User: The target is SO_1163, a UPF0250 family protein from Gammaproteobacteria, and the binder is a nanobody.

Target sequence: MLNTKFDELMEFPCAFPFKVVGDAHETLTDRVVAVVQKHAPGDYSPTVKASSKGSYYSVTIRVTVTSKDHIETLYTELANIEGVRRVL

Starting nanobody: QVQLQESGGGLVQAGGSLRLSCAASGTSFIILEEGWYRQAPGKERELVASINIVGGPDYADSVKGRFTISRDNAKNTVYLQMNSLKPEDTAVYYCAVYVLHRSRGFAEYEYWGQGTQVTVSS

This is the structural model for those sequences.
């Protein structure tokens, strides 16, 4: 169970840049946005960068997080996306 | 900032075991990911094992089934249990962490330990 010190690190609400690194797949960005929309409905313009060898995509998405529980939920659900290797 | 202290390296016979430890210290950070990397002479540094913020481990194929990464959150310490060691595991092992800092616009930063030598004799 995720239990962090995010509430000691930041004040809420806060615009937070999640970086999701996963296997290069055409649906990765859409799956990231779907998770974010479930927990923070809004308009998103994520950016995507490929790794130097093209094996991974890095999706950056800025999300307004409203509490410690909110940011922890996002980390947990983003990490559960199939093919995701890192959430930074 | 964040300081990392590695320990547990040394000389061991093939087939033996070692346990590496990496203790993180410092203030005002959240650890997003922690891992162990190794570098043998004349080779590039490679990932050995990592553990993400939700506790999910990832391993290099060459160590799967032999090495186990684990974390003690109370001690801010990550461990690498290395079993069935082979001469090809000989390398300097580095602890690395990705952390989030409040004072830097929540940018992630990568910190590295000084390295600990692991030597596996045949």
């Amino acid at each position: 169970m995720l239990n962090t010190k995010f509430d000691e690190l930041m004040e809420f609400p806060c615009a937070f840049p999640f970086k999701v690194v996963g296997d290069a797949h055409e649906t990765l960005t859409d799956r990231v946005v779907a998770v974010v929309q479930k927990h923070a409905p809004g308009d998103y313009s994520p950016t995507v960068k490929a790794s130097s060898k093209g094996s991974y995509y890095s999706v950056t998405i800025r999300v307004t997080v409203t509490s410690k529980d909110h940011i922890e939920t996002l980390y947990t659900e983003l990490a559960n996306i199939e093919g995701v290797r890192r959430v930074l | 900032q964040v300081q990392l202290q590695e320990s547990g390296g040394g000389l061991v016979q093939a087939g033996g075991s070692l346990r590496l430890s990496c203790a993180a210290s410092g203030t005002s950070f959240i650890i997003l990911e922690e891992g162990w990397y190794r570098q043998a002479p004349g080779k590039e540094r490679e990932l050995v094992a990592s553990i993400n913020i939700v506790g999910g481990p990832d391993y290099a194929d060459s160590v799967k089934g032999r090495f186990t990464i684990s974390r003690d959150n109370a001690k801010n310490t990550v461990y690498l249990q290395m079993n069935s060691l082979k001469p090809e595991d000989t390398a300097v092992y580095y602890c690395a962490v990705y952390v989030l800092h409040r004072s830097r616009g929540f940018a992630e930063y990568e910190y590295w330990g000084q390295g600990t030598q692991v030597t596996v004799s045949s």

What site does the nanobody cover?

Expert: It covers a hydrophobic surface, including target F6, L9, M10, F16, Y75 and L88, bordered by the positively charged K19 and R86. Binder I30, L32, L100 and F106 rest on the nonpolar part, while binder E33 and E108 form salt bridges with target R86 and K19, respectively. Every structure and effect on binding here is computed, not measured. Numbering is sequential along each chain, with no antibody scheme.

User: What does the first round, L32I/V54E/Y98F/L100P, do?

Expert: It gives a much poorer predicted binder. In the parent sequence, meaning the best design so far, L32 lies against target Y75 and L88, V54 against target A79, Y98 against target L88, and L100 against target F6, L9 and F16. The variant cannot be placed reliably. A charge beside a nonpolar surface or a proline distorting CDR3 could be responsible, but no replacement is isolated.

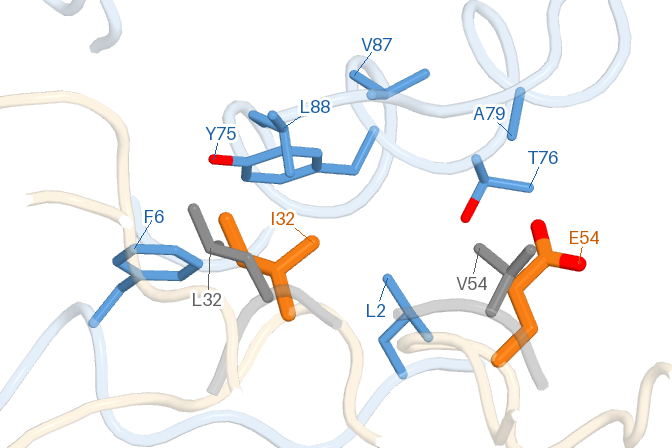
L32I and V54E near target Y75, A79 and L88, with old side chains gray, new ones orange and target residues blue. Dashes in these pictures mark polar contacts in a single prediction; the discussion ignores those that don't recur across predictions.

User: What about N52W in CDR2?

Expert: N52W is a poorer predicted binder. The asparagine only grazes target R85, and the tryptophan variant has no dependable placement. The large ring may simply lack room there.

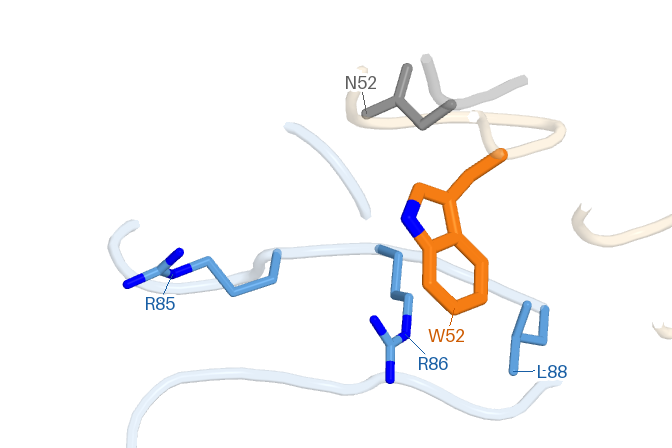
N52W beside target R85, R86 and L88.

User: How does I30L/D58P fare?

Expert: This pair also makes a poorer predicted binder, with an uncertain pose. I30 in CDR1 normally rests on target K5, F6 and L9, while D58 in CDR2 brushes target R85. Either leucine's different branching or proline's backbone restriction might spoil the fit.

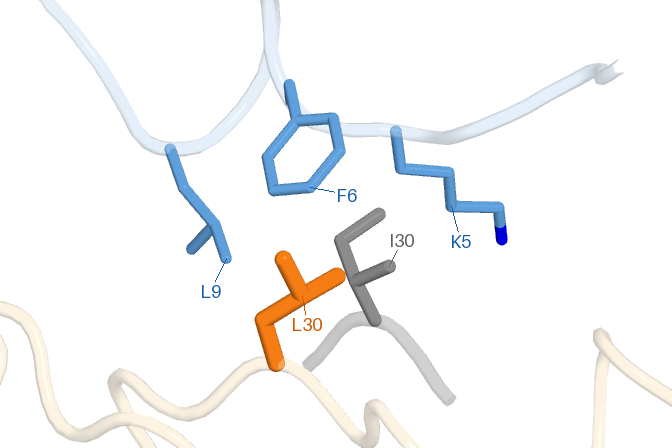
I30L beside target K5, F6 and L9.

User: And Y98F by itself?

Expert: Predicted binding is about the same, so the parent sequence stays. Without its hydroxyl, this CDR3 ring leans on target R86 instead of L88. The hydroxyl seems dispensable, and Y98F alone is unlikely to explain the first round.

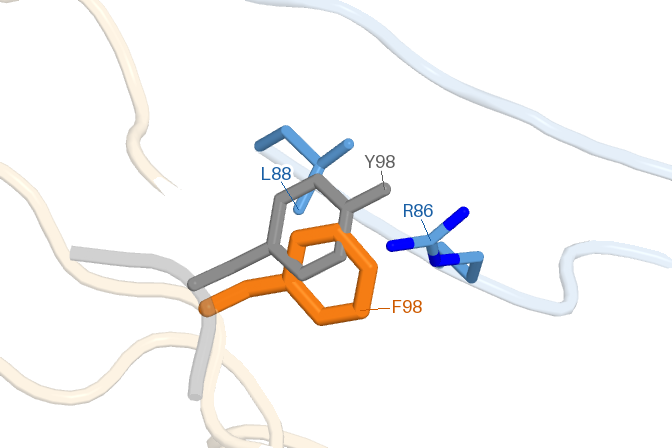
Y98F with target R86 and L88.

User: What comes of S28F/E33T/Y98Q/F106M?

Expert: The result is a much poorer predicted binder. In the parent sequence, S28 skims target L9, E33 pairs with target R86, Y98 meets target L88, and F106 covers target L9, M10, C14 and F16. Threonine cannot keep the salt bridge, a plausible cost, but with simultaneous replacements and no trustworthy pose, the cause remains open.

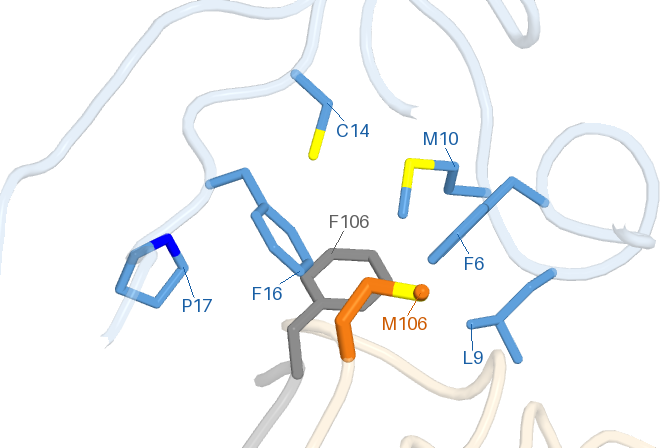
F106M, overlaid on the parent sequence's pose, near target L9, M10, C14 and F16.

User: What happens with L32E/F106L?

Expert: It is a poorer predicted binder, and its position on the target is unresolved. L32E puts a charge where leucine meets target Y75 and L88, while F106L shrinks the side chain over target M10 and F16. Burying an unpaired carboxylate is usually costly, making L32E a reasonable suspect.

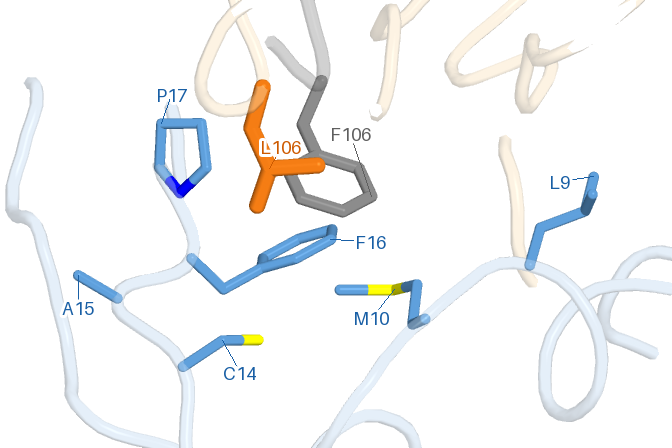
F106L near target L9, M10, C14 and F16.

User: How about D58Y/R102P?

Expert: This is a better predicted binder and becomes the parent sequence. In CDR3, R102 touches target L9, whereas proline reaches both L9 and M10. Y58 has no consistent partner, where aspartate grazed target R85. Elsewhere, binder F106 gains target P17, while I30 loses target K5 and L32 loses target Y75. Proline may suit the nonpolar patch and steady the loop, though the tyrosine could also contribute.

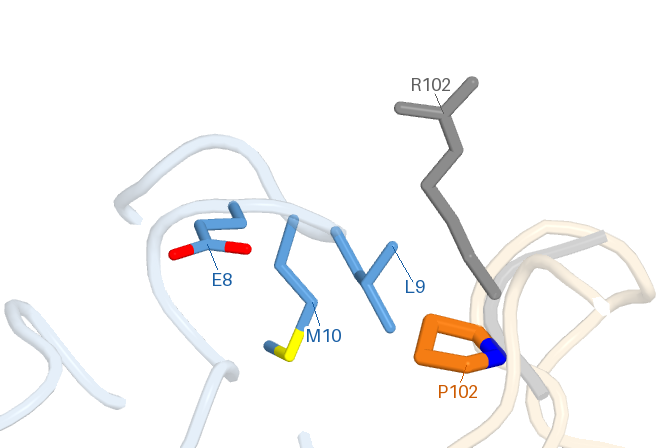
R102P beside target E8, L9 and M10.

User: What does S103A do?

Expert: It leaves predicted binding essentially unchanged and is not kept. Neither serine nor alanine at this CDR3 position holds a contact with the target, which probably explains the indifference.

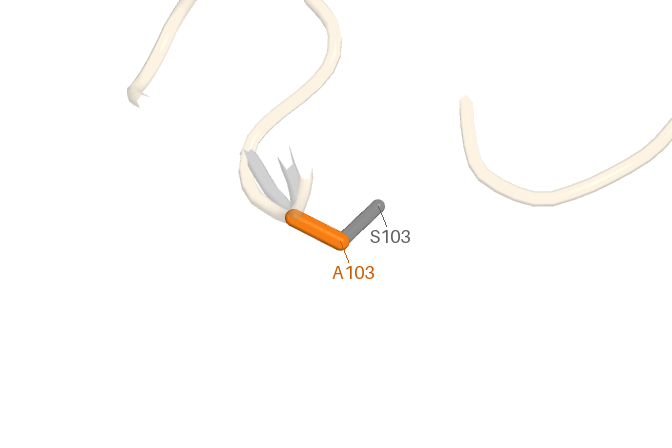
S103A, with no target residue near enough to draw.

User: And E33D in CDR1?

Expert: E33D yields a better predicted binder and is carried forward. Aspartate keeps both the packing and the salt bridge with target R86. Binder L32 regains target Y75, N52 hydrogen-bonds to the backbone of target R85, and E108 reaches target L88. The same charge on a shorter side chain may let neighbouring residues settle closer.

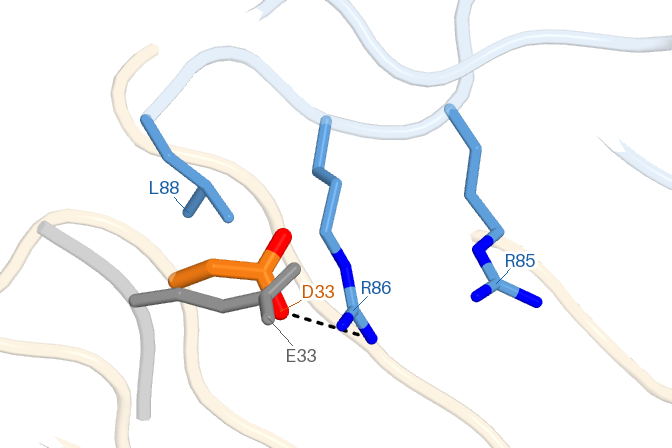
E33D with target R85, R86 and L88.

User: What is the effect of V54L in CDR2?

Expert: A better predicted binder results, and the replacement stays. Valine sits on target T76 and A79, but leucine lies against target L2, E72 and Y75, and the nanobody shifts. Binder L32 moves from target Y75 and L88 to F16, I30 gains target M10, and D33 transfers its packing from target R86 to L88. The longer hydrophobic side chain appears to favor a different seating along the helix.

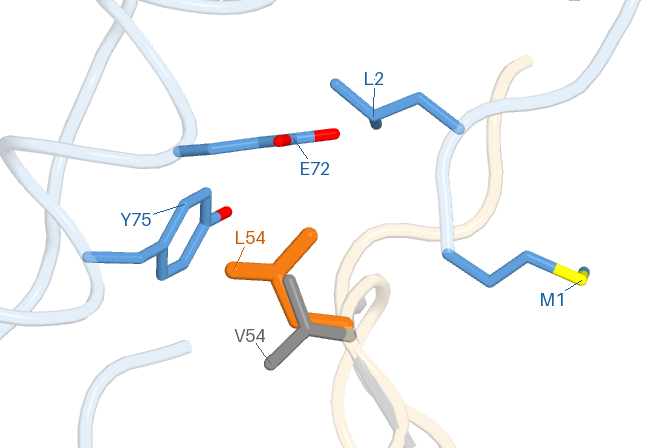
V54L near target M1, L2, E72 and Y75, with the old binder overlaid on the new pose.

User: Where does I30F/L32W/N52Y/A107Q lead?

Expert: It leads to a much poorer predicted binder with no reliable pose. In the parent sequence, I30 contacts target F6, L9 and M10, L32 contacts target F16, N52 bonds to the backbone of target V87, and A107 brushes target R62. Every replacement adds bulk, so crowding is plausible, as is loss of the asparagine's hydrogen bond.

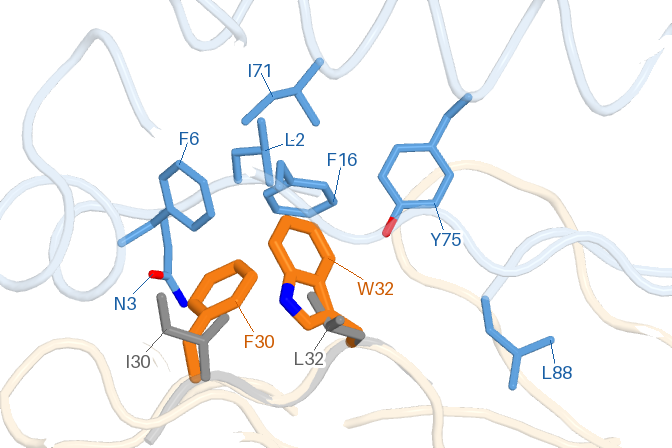
L32W and I30F, overlaid on the parent sequence's pose, near target F6, F16 and Y75.

User: What about S28G/F106N?

Expert: The pair is a better predicted binder and becomes the parent sequence. Binder position 28 skims target L9 either way. At 106, asparagine gives up phenylalanine's packing on target C14, keeps target M10 and the backbone hydrogen bond to target R62, and adds a hydrogen bond to the backbone of target A15. An exposed backbone can offer a polar partner amid hydrophobic side chains. That may explain the gain, although glycine's flexibility in CDR1 could matter too.

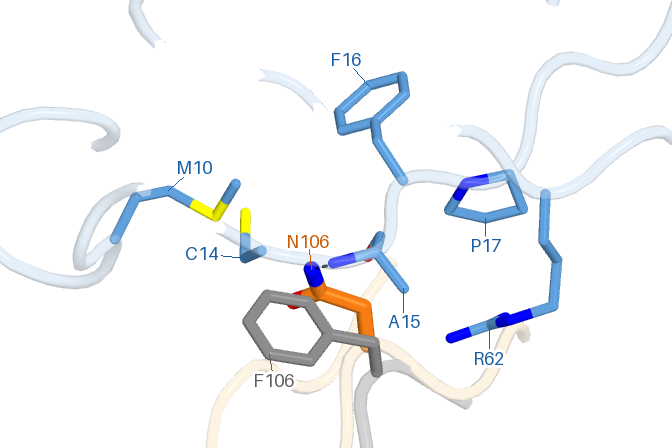
F106N among target M10, C14, A15 and R62.

User: How does P102Q turn out?

Expert: It is a poorer predicted binder, so proline stays. Glutamine still touches target L9 and even hydrogen-bonds to its backbone, but loses target M10. Binder N106 also loses target M10, and I30 loses target F6. The new bond apparently cannot make up for proline's packing or its restraint on the loop.

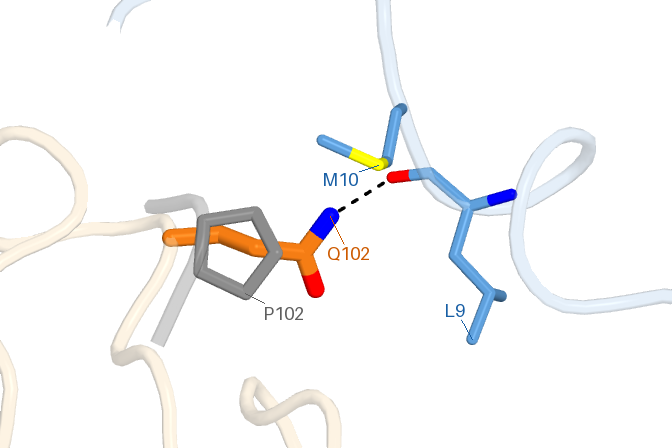
P102Q beside target L9 and M10.

User: What follows from I31V/G56M/V99I/L100V?

Expert: Together they make a better predicted binder, and all are kept. M56 in CDR2 reaches target A79, where glycine had no lasting contact. V100 retains target P17 but lacks leucine's contact with target F16, and binder positions 31 and 99 have no steady partner before or after. Binder I30 trades target M10 for K5, and N106 also leaves M10. Methionine's new nonpolar contact may outweigh those losses, but this round does not isolate it.

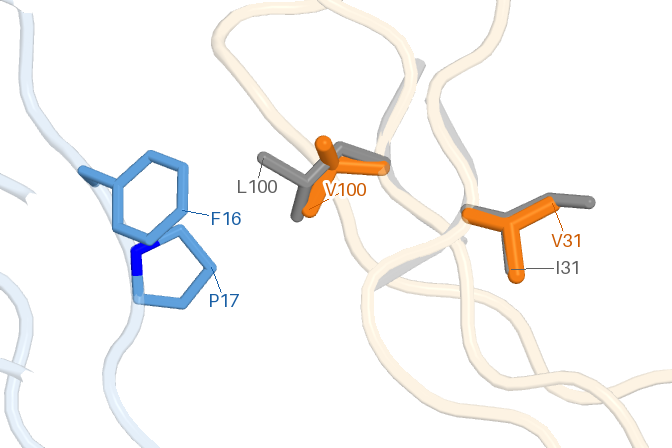
L100V and I31V with target F16 and P17.

User: And Y58W/Y98F?

Expert: That combination is a poorer predicted binder and is dropped. Binder position 58 still lies on target R85 and R86, and position 98 on target K19 and L88. Binder I30 swaps target K5 for M10, and I53 loses target L2. These contacts do not clearly explain the decline. Y98F's earlier neutrality points toward the tryptophan, but that result comes from a different parent sequence.

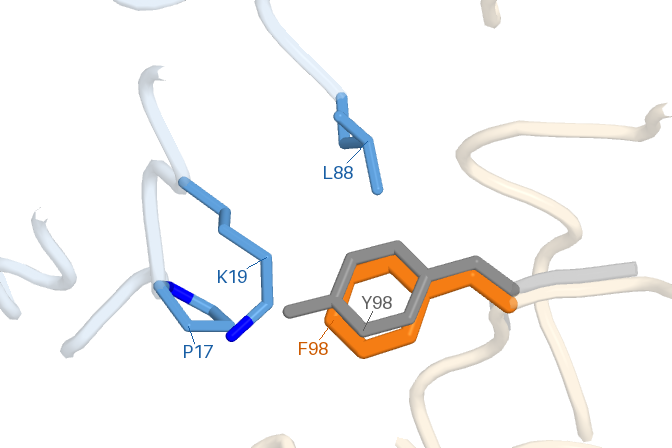
Y98F near target P17, K19 and L88.

User: What does E34M/Y98H give?

Expert: It gives a better predicted binder, which becomes the parent sequence. Histidine keeps tyrosine's contacts with target K19 and L88, and binder position 34 has no stable target contact in either form. The differences lie elsewhere: L32 gains target F6, I53 moves from target L2 to T4, L54 forms a backbone-to-backbone hydrogen bond with target L2, and I30 releases target K5 and F6. Either replacement may act indirectly by adjusting the loops.

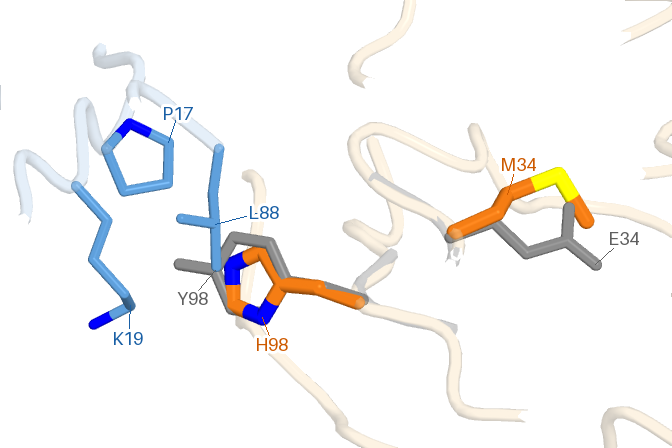
Y98H and E34M with target P17, K19 and L88.

User: How does N106E compare?

Expert: It is a comparable predicted binder, and asparagine is retained. Glutamate exchanges the hydrogen bond to target A15's backbone for packing on target A15 and R62 and a salt bridge with R62. Binder E108 also pairs with that arginine and I30 gains target M10, but binder G105 loses its backbone bond to target R62. The lost hydrogen bonds and the cost of desolvating charges may cancel the gains.

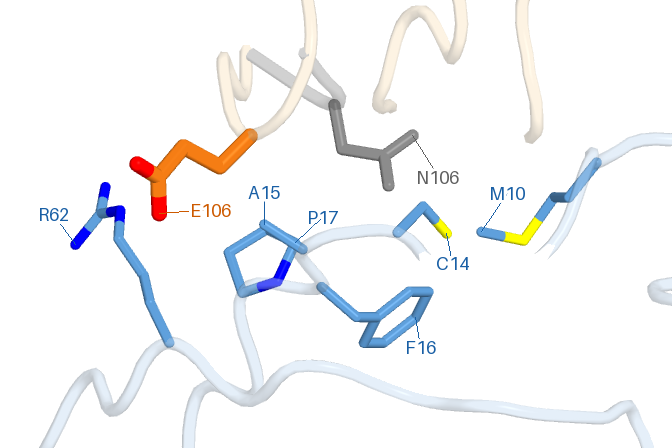
N106E near target M10, A15 and R62.

User: Which design is best overall?

Expert: It is the one carrying S28G/I31V/E33D/E34M/V54L/G56M/D58Y/Y98H/V99I/L100V/R102P/F106N, a much better predicted binder than the start, with a confidently modelled interface.

Final sequence: QVQLQESGGGLVQAGGSLRLSCAASGTGFIVLDMGWYRQAPGKERELVASINILGMPYYADSVKGRFTISRDNAKNTVYLQMNSLKPEDTAVYYCAVHIVHPSRGNAEYEYWGQGTQVTVSS

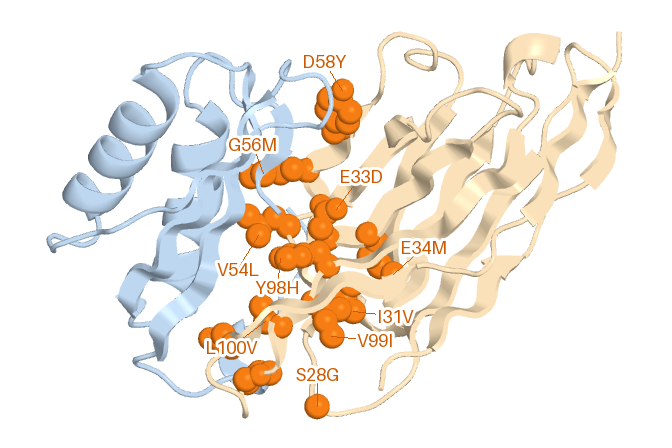
The whole final complex, with the target pale blue, the binder pale orange and side chains that differ from the start as orange spheres.

User: So what does this target want from a binder?

Expert: The predictions favor medium-sized hydrophobic side chains in CDR1 and CDR2: I30 on target L9, L32 on target F6 and F16, I53 on target T4 and F6, and M56 on target A79. Leucine at 54, supported by a single replacement, spans the target's N-terminus and its E72 and Y75.

For the basic border, they favor acidic partners, with D33 preferred over glutamate at target R86, and E108 at target K19. Rings lie alongside, Y58 on target R85 and R86 and H98 on target K19 and L88. Small polar side chains meet exposed backbone, N52 at target V87 and N106 at target A15. In CDR3, V100 rests on target P17, G105's backbone bonds to target R62, and proline is preferred over glutamine at 102, possibly for loop shape. Binder L47 and S50 add contacts to target R86, and framework R71 and N73 meet target L2 and N3.

The predictions disfavor tryptophan at binder position 52. With less certainty, because these replacements come in groups, they also argue against aromatic bulk at 30 and 32, negative charge at 32 or 54, proline at 58 or 100, and removing the acid at 33. Extra hydrogen bonds or salt bridges need not improve predicted binding when they displace existing contacts.